Student: A histidine sits within the mostly helical site on this target, a YrzI family small protein. The binder is a nanobody, numbered sequentially rather than by an antibody scheme.

Target: MSLLFKFGLMKLSLESLERVKNDTENRIKDGLHSNNQTYIEDQTRKHQDILDELARRKQTTVVYTK

Starting nanobody: EVQLVESGGGLVQPGGSLRLSCAASGFEFFFSNMYWVRQAPGKGLEWVSEIKAVTGTTKYPDSVKGRFTISRDNAKNTLYLQMNSLRPEDTAVYYCAKGEGSGSPGVFDYRGQGTLVTVSS

Co-folded model of the target and the binder:
Amino acid sequence: MSLLFKFGLMKLSLESLERVKNDTENRIKDGLHSNNQTYIEDQTRKHQDILDELARRKQTTVVYTK
Amino acid sequence: EVQLVESGGGLVQPGGSLRLSCAASGFEFFFSNMYWVRQAPGKGLEWVSEIKAVTGTTKYPDSVKGRFTISRDNAKNTLYLQMNSLRPEDTAVYYCAKGEGSGSPGVFDYRGQGTLVTVSS
Repeated sequence: MSLLFKFGLMKLSLESLERVKNDTENRIKDGLHSNNQTYIEDQTRKHQDILDELARRKQTTVVYTK
Repeated sequence: EVQLVESGGGLVQPGGSLRLSCAASGFEFFFSNMYWVRQAPGKGLEWVSEIKAVTGTTKYPDSVKGRFTISRDNAKNTLYLQMNSLRPEDTAVYYCAKGEGSGSPGVFDYRGQGTLVTVSS
């Protein structure tokens, strides 16, 4: 369930969250190579949840330009 | 390093069209949600479009829906904004922006220097 997954992300250190992001992106790449559509869709939902959590954390230290 | 370089702005008459481009480098473009935002003279930043990583799903505020189209070319690491039926109130500096999350603007890591669009008769 996505709520359980999202709560788990909130507890991760930033380092662990970045590692989970990288793993998920690699899984999407793998799914694209194997044409496994259901797998790609599942991993993409997780990827967006990870991006949402990263964005939630960065709102307290917002960077608008670099 | 993350770099975003906007181009394609200029002077156009009301009802005209422009296509903006954003050359992106220094990050995994395919895995990033991308945005166009704008800033009219003396105003704050206003979100004008979003395109999601992977799926390419798009989203627009009512003010530009039906007139503006965001797109991306992942092979060229380039983001586009097609602007049709331009109005004087669309006059602004347009920025492309890289975000980490989904949803509304205001949550993005980087933006470029911007490209000026002036809509005037």

How do they meet?

Tutor: Every structure and binding effect here is inferred by computation, not observed. Binder Phe31 in CDR1 lies against that histidine, target His47, and Phe30 rests on target Leu32. CDR2 meets target Ile28 and Thr44, while CDR3 runs along target Asp52, Ala55 and Lys58.

Student: Does binding rise after the nanobody mutation Phe31→Ser?

Tutor: No, predicted binding falls sharply, so the starting design stays. The ring packs against target Glu25, Ile28, Lys29 and His47, whereas the serine candidate has no reliable placement. A small polar side chain probably cannot cover that surface.

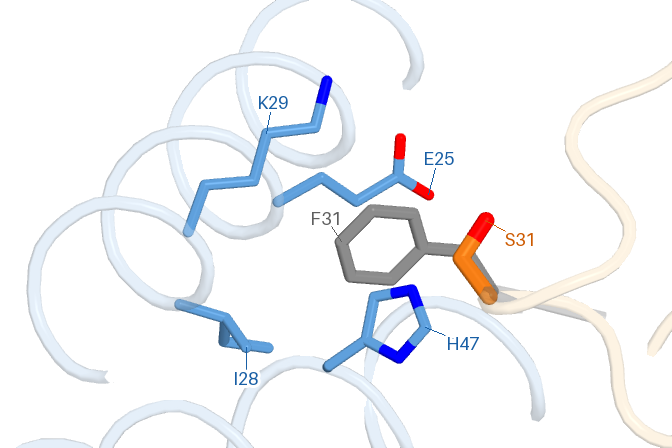
Phe31→Ser laid onto the earlier pose, with the old side chain gray, the new one orange, and target Glu25, Ile28, Lys29 and His47 blue. Each close-up shows one of several predicted models, with close polar atoms joined by dashes; the description keeps to bonds found in a majority of the models.

Student: Is the candidate with Asn33→Pro, Glu100→Leu and Val107→Gln a poorer binder than the start?

Tutor: No, it is a better predicted binder and becomes the best design so far. In CDR1, Pro33 trades a hydrogen bond to target Gln48 for packing on Leu51. In CDR3, Leu100 lies against target Ala55 and Lys58, while Gln107 leaves Ala55 to hydrogen-bond with target Thr60 and touch Val62. The salt bridges from binder Glu100 and Asp109 to target Lys58 disappear. Nonpolar packing may compensate, but no single mutation can take the credit.

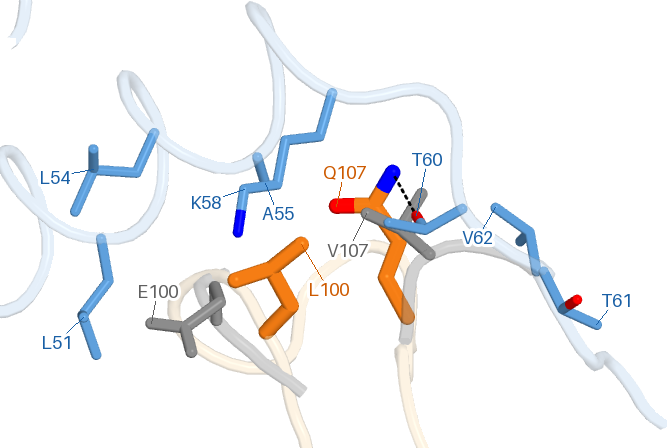
Glu100→Leu and Val107→Gln near target Ala55, Lys58, Thr60 and Val62.

Student: Imagine that design with only Leu100→Tyr added. How does its affinity compare?

Tutor: Its predicted affinity is lower, so leucine stays. Tyrosine still meets target Ala55 and Lys58, but binder Phe108 loses its packing against target Thr61. The larger ring may displace the rest of the loop.

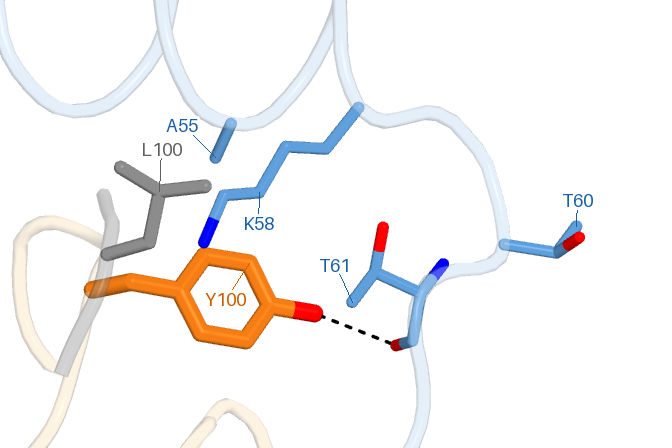
Leu100→Tyr beside target Ala55, Lys58, Thr60 and Thr61.

Student: Is the combination of Val54→Gly, Ser102→Gln and Gln107→Tyr affinity-enhancing, affinity-reducing or neutral?

Tutor: Strongly affinity-reducing in the prediction, with no convincing bound arrangement, so it is dropped. Before the mutations, binder Val54 packs against target Ile28 and Thr44, Ser102 hydrogen-bonds to target Asp52, and Gln107 to target Thr60. Glycine removes a nonpolar side chain and the other replacements add bulk; any could be responsible.

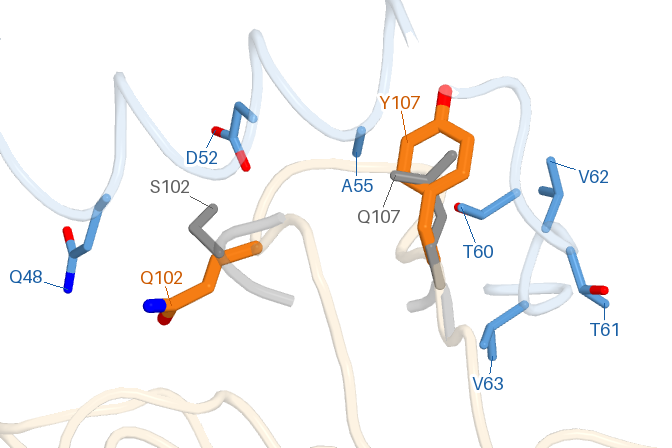
Gln107→Tyr and Ser102→Gln with target Gln48, Asp52, Thr60 and Val62.

Student: Do Ser32→Ala, Gly103→Ser and Ser104→Gly bring about stronger binding?

Tutor: Yes, stronger binding is predicted, and all three carry forward. None of these positions has a steady target contact beforehand. Afterward, binder Ser103 merely brushes target Asp52, and binder Phe108 loses its packing on target Thr61. The contacts do not explain the gain.

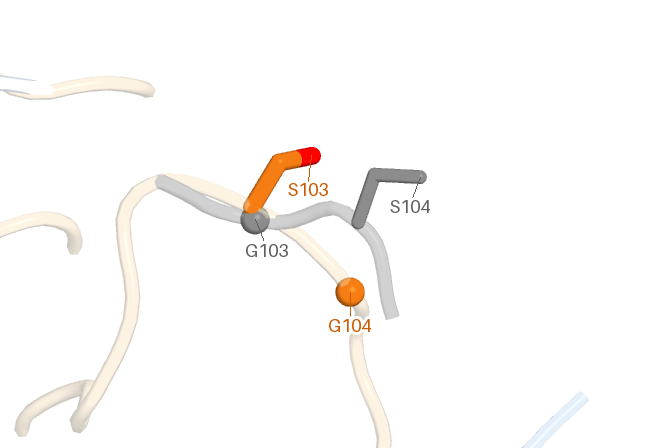
Gly103→Ser and Ser104→Gly, with no target residue close enough to draw.

Student: Does binding rise after Phe30→Leu, Phe31→Asn and Val54→Thr?

Tutor: No, it is predicted to fall steeply, and the candidate is set aside without a dependable pose. The original side chains cover a patch that includes target Leu32, Ile28, His47 and Thr44. Making them smaller or more polar plausibly weakens that cover, though their effects cannot be separated.

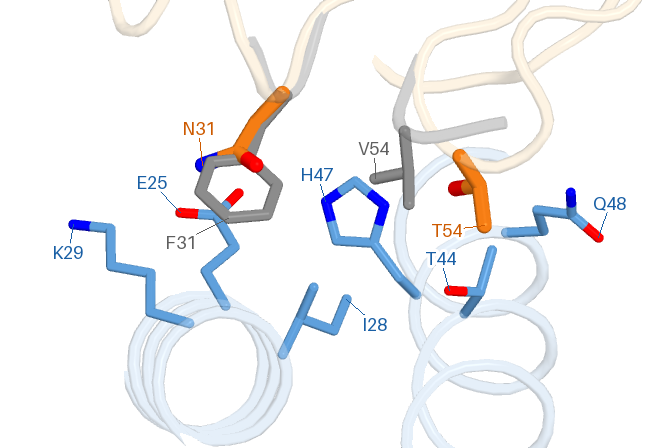
Phe31→Asn and Val54→Thr laid onto the earlier pose, near target Ile28, Thr44 and His47.

Student: Is the Gln107→Ile candidate a poorer binder than the best design so far?

Tutor: No, it is computed to be about equivalent, and glutamine stays. By now binder Gln107 only grazes target Ala55 and Val63, and isoleucine only grazes target Thr60, so there seems little to lose or gain.

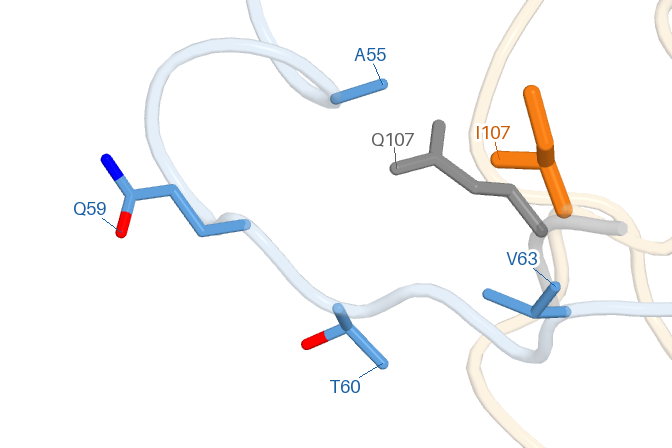
Gln107→Ile near target Ala55, Gln59, Thr60 and Val63.

Student: Suppose the only difference is Leu100→Asp. How does affinity compare?

Tutor: Expected affinity is far lower, so leucine remains. Its packing against target Ala55 and Lys58 gives way to an uncertain placement. An acid near lysine sounds attractive, but aspartate is short, costly to strip of water, and probably offers too little nonpolar surface.

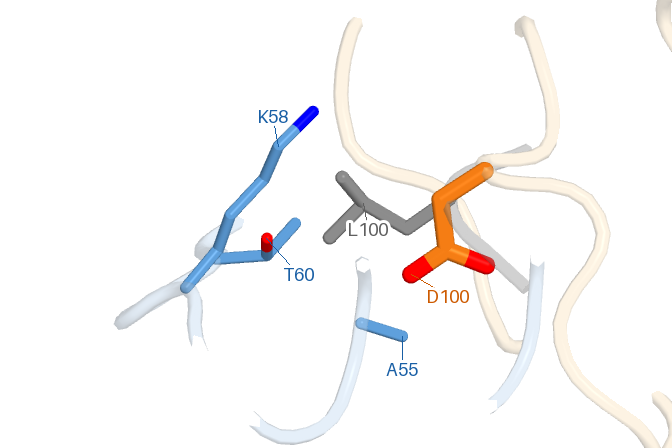
Leu100→Asp beside target Ala55, Lys58 and Thr60.

Student: How would you classify Leu100→Glu with Gly106→Leu and Gln107→Tyr?

Tutor: As affinity-reducing in the model, so none is kept. Binder Glu100 packs against target Ala55 and Lys58 and regains the salt bridge. Tyr107 rests on target Ala55 and Thr61, while Leu106, like the glycine before it, only skims the target's tail. Restoring a charge pair is evidently not enough in this combination.

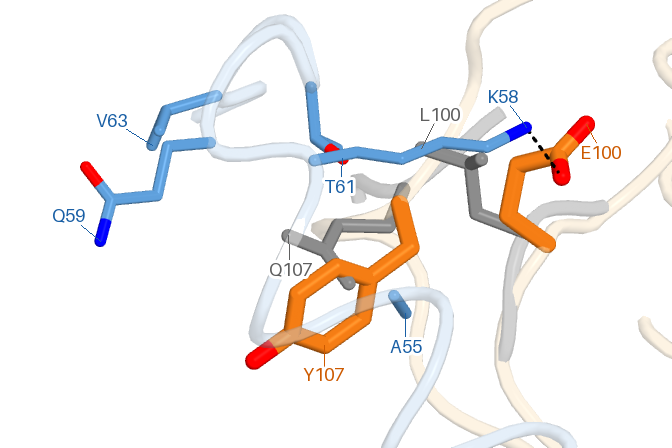
Leu100→Glu and Gln107→Tyr with target Ala55, Lys58 and Thr61.

Student: Does Phe31→Arg give stronger binding than the best design so far?

Tutor: No, modelled binding weakens greatly, and phenylalanine stays. Arginine could in principle pair with target Glu25, but no trustworthy complex emerges. A flexible, charged side chain probably substitutes poorly for a ring lying against target Ile28 and His47, especially beside target Lys29.

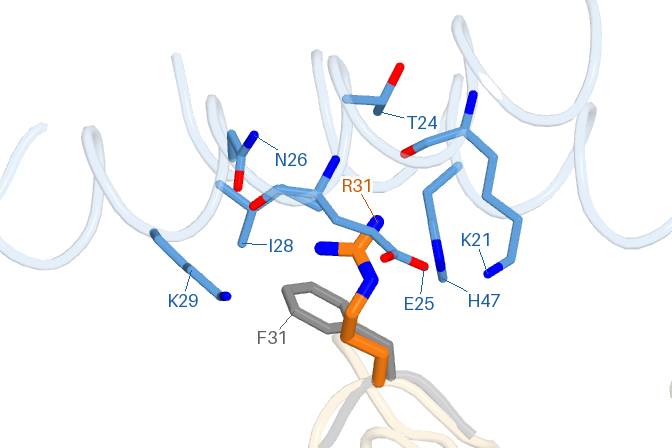
Phe31→Arg laid onto the earlier pose, among target Glu25, Ile28, Lys29 and His47.

Student: Does binding rise with Gly101→Ile, Pro105→Phe and Gln107→Ile?

Tutor: No, it drops heavily in the prediction, leaving no clear pose, and the set is discarded. Binder Gly101 lightly touches target Leu51, Asp52 and Ala55, and Pro105 brushes target Tyr64. Since Gln107→Ile alone is about neutral, suspicion falls on replacing glycine and proline, which often set a loop's shape.

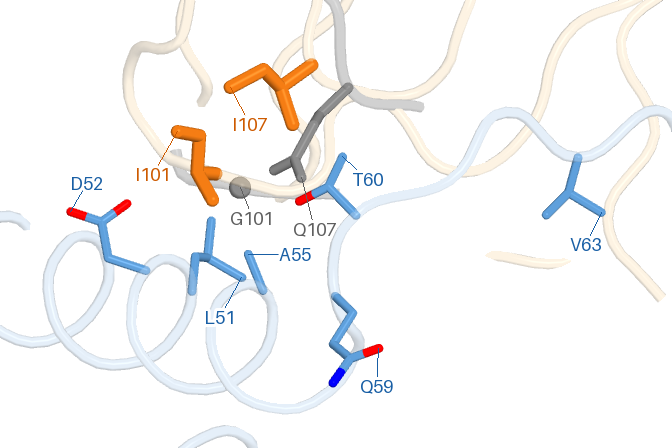
Gly101→Ile and Gln107→Ile near target Leu51, Asp52, Ala55 and Thr60.

Student: Do Leu100→Val, Gly101→Ser and Ser102→Lys make a poorer binder?

Tutor: Yes, a far poorer one by prediction, with no secure placement, so nothing changes. Valine may not reach target Ala55 and Lys58 as leucine does. Lysine complements target Asp52 in charge, yet may be too long to reproduce serine's close hydrogen bonding. Neither explanation is isolated here.

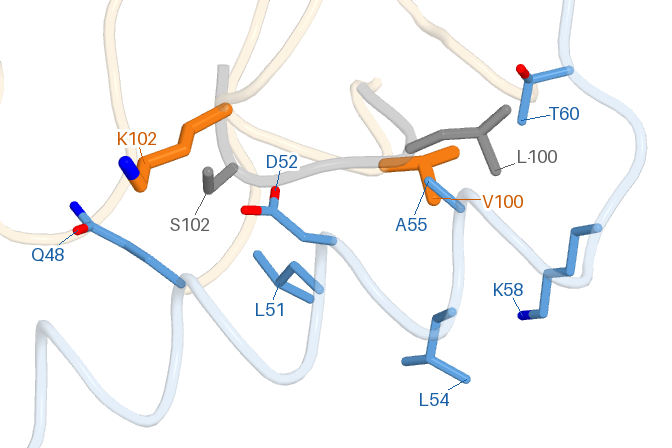
Leu100→Val and Ser102→Lys with target Gln48, Asp52, Ala55 and Lys58.

Student: Imagine changing only Phe31→Tyr. Where does affinity land?

Tutor: Far below the best design so far, as computed, so phenylalanine is retained. Tyrosine still packs against target Glu25, Ile28 and His47 and adds a hydrogen bond to the Glu25 backbone, but loses the contact with target Lys29. The hydroxyl may shift the ring, although the contacts hardly explain so large a drop.

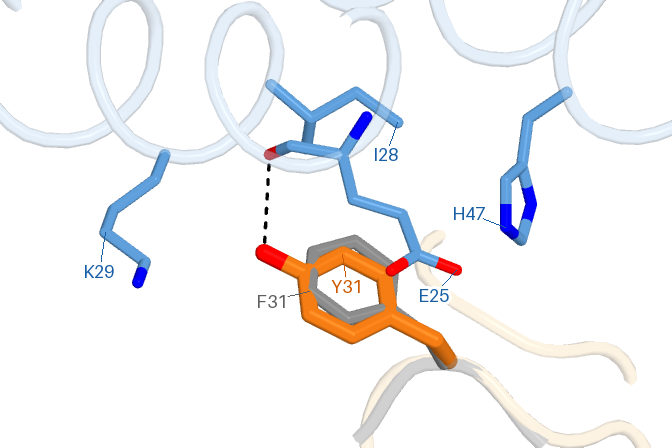
Phe31→Tyr among target Glu25, Ile28, Lys29 and His47.

Student: Is Phe29→Leu enhancing, reducing or neutral?

Tutor: It is predicted to enhance affinity, and this candidate becomes the best design so far. Neither side chain at this CDR1 position makes steady contact with the target. Elsewhere, binder Glu28 gains a salt bridge to target Lys29, while binder Pro33 loses its packing on target Leu51. The effect is probably indirect, through the way CDR1 sits.

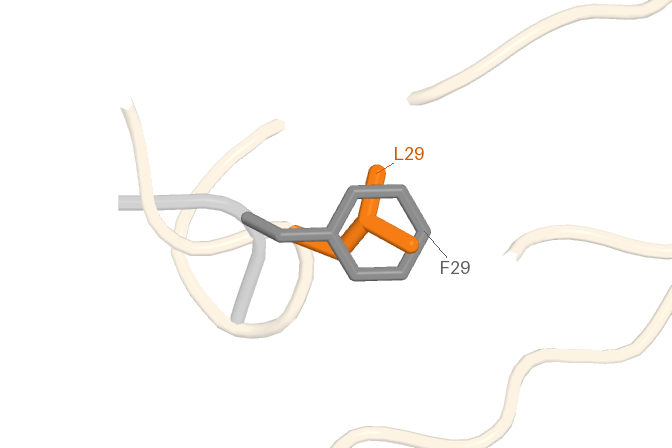
Phe29→Leu, with no target residue near enough to be shown.

Student: Do Phe30→Arg, Ala53→Pro and Tyr110→Arg strengthen binding?

Tutor: No, predicted binding is much weaker, and they are left behind. Binder position 30 gives up target Leu32 and sits against target Lys29, bringing positive charges together. Pro53 grazes target His47 and Leu51 as alanine does, and Arg110 loses a faint contact with target Thr65. Repulsion is a plausible contributor, but unproven.

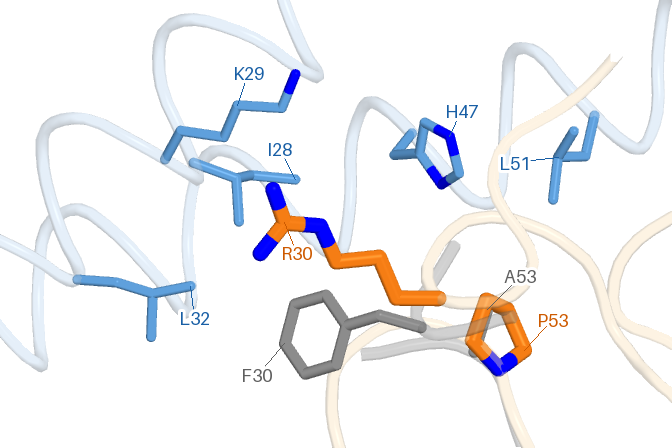
Phe30→Arg and Ala53→Pro near target Lys29, Leu32, His47 and Leu51.

Student: Does binding go up after Phe31→Lys, Gly101→Met and Ser102→Tyr?

Tutor: No, it is expected to fall a long way, and this candidate, lacking a credible pose, is not kept. It replaces both the ring against target His47 and the serine bonded to target Asp52, so it may disturb separate parts of the interface at once.

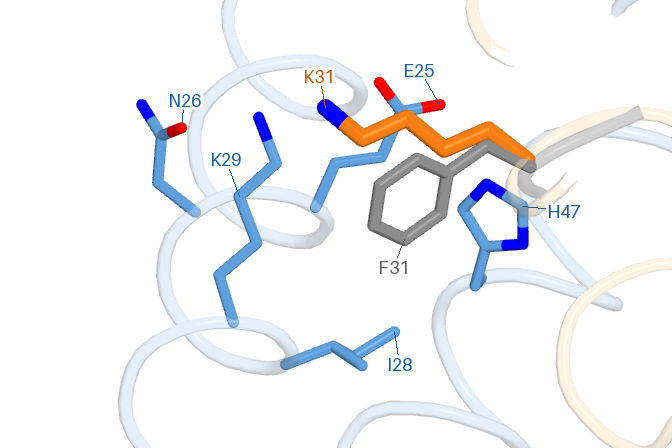
Phe31→Lys laid onto the earlier pose, beside target Glu25, Ile28, Lys29 and His47.

Student: Is the Gly101→Glu candidate a poorer binder?

Tutor: No, it is roughly equivalent in the prediction, and glycine stays. Glutamate turns a light touch on target Ala55 into packing, while binder Pro33 settles against target Leu51 and binder Gln107 against target Thr60. These added contacts bring no clear benefit, but they show that position 101 can accept a side chain.

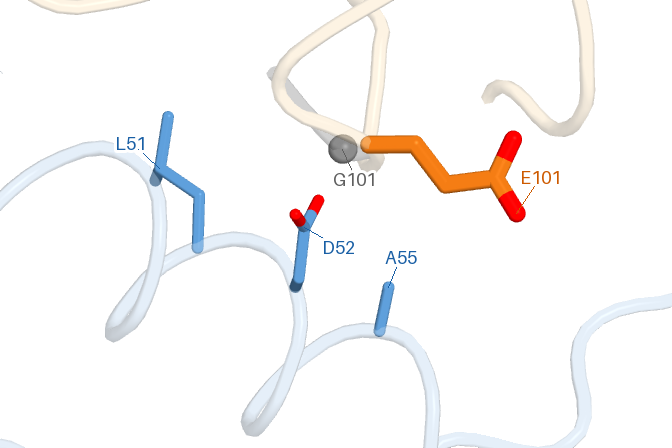
Gly101→Glu near target Leu51, Asp52 and Ala55.

Student: Picture the best design so far with just Gln107→Leu. How does it compare?

Tutor: Predicted affinity is roughly unchanged, so glutamine remains. In this design it only brushes target Gln59 and Tyr64, and leucine does the same with target Thr61 and Val62. That fits a loosely engaged position.

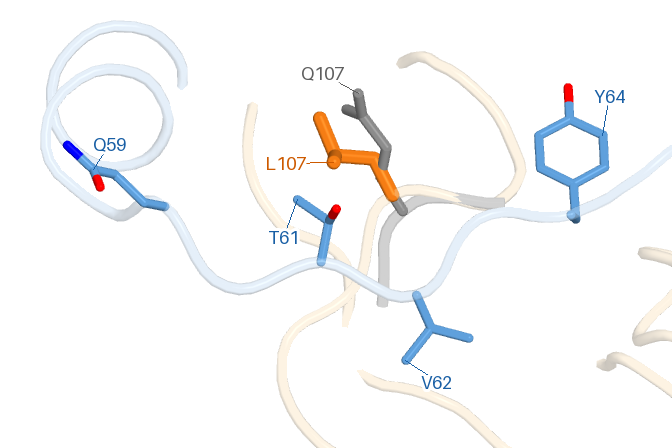
Gln107→Leu near target Gln59, Thr61, Val62 and Tyr64.

Student: How would you classify Thr55→Leu?

Tutor: Neutral for modelled affinity, so it is not adopted. This CDR2 threonine just reaches target Thr44, and leucine packs against it more fully. Extra nonpolar contact with that partly polar residue seems to add little.

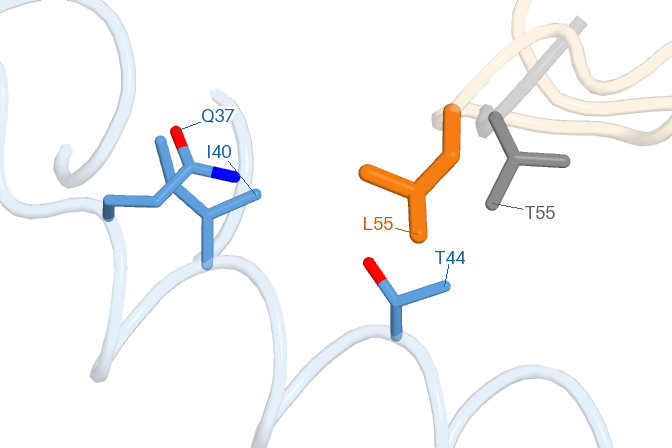
Thr55→Leu beside target Gln37, Ile40 and Thr44.

Student: Which design is best overall?

Tutor: The one carrying Phe29→Leu, Ser32→Ala, Asn33→Pro, Glu100→Leu, Gly103→Ser, Ser104→Gly and Val107→Gln. It is predicted to bind far better than the start, with moderate confidence in its interface.

Its sequence is: EVQLVESGGGLVQPGGSLRLSCAASGFELFFAPMYWVRQAPGKGLEWVSEIKAVTGTTKYPDSVKGRFTISRDNAKNTLYLQMNSLRPEDTAVYYCAKGLGSSGPGQFDYRGQGTLVTVSS

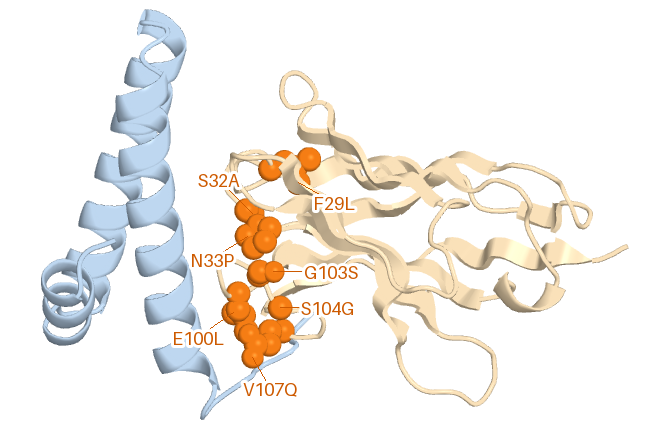
The whole final complex, with the target pale blue, the binder pale orange, and side chains that differ from the start as orange spheres.

Student: What does this target want from a binder?

Tutor: The predictions favor phenylalanine at binder position 31, against target Glu25, Ile28, Lys29 and His47, and leucine at 100, against target Ala55 and Lys58. Single mutations support both. They also favor keeping nonpolar Phe30 on target Leu32, Val54 on target Ile28 and Thr44, and small, hydrogen-bonding Ser102 at target Asp52, though that evidence comes from combined mutations.

Around these, binder Glu28 and Asp109 form salt bridges with target Lys29 and Lys58 in the final model, while target Tyr64 takes a backbone hydrogen bond from binder Gly106 and packing from Phe108. Binder positions 55, 101 and 107 tolerate the single substitutions tried, and loop residues outside the interface, such as Leu29, can still help.

The predictions argue against small, charged or hydroxyl-bearing replacements at 31, against aspartate or tyrosine at 100, and, less certainly, against positive charge at 30 or bulk at 102. They favor preserving well-fitted nonpolar packing over trading it for a new hydrogen bond or salt bridge.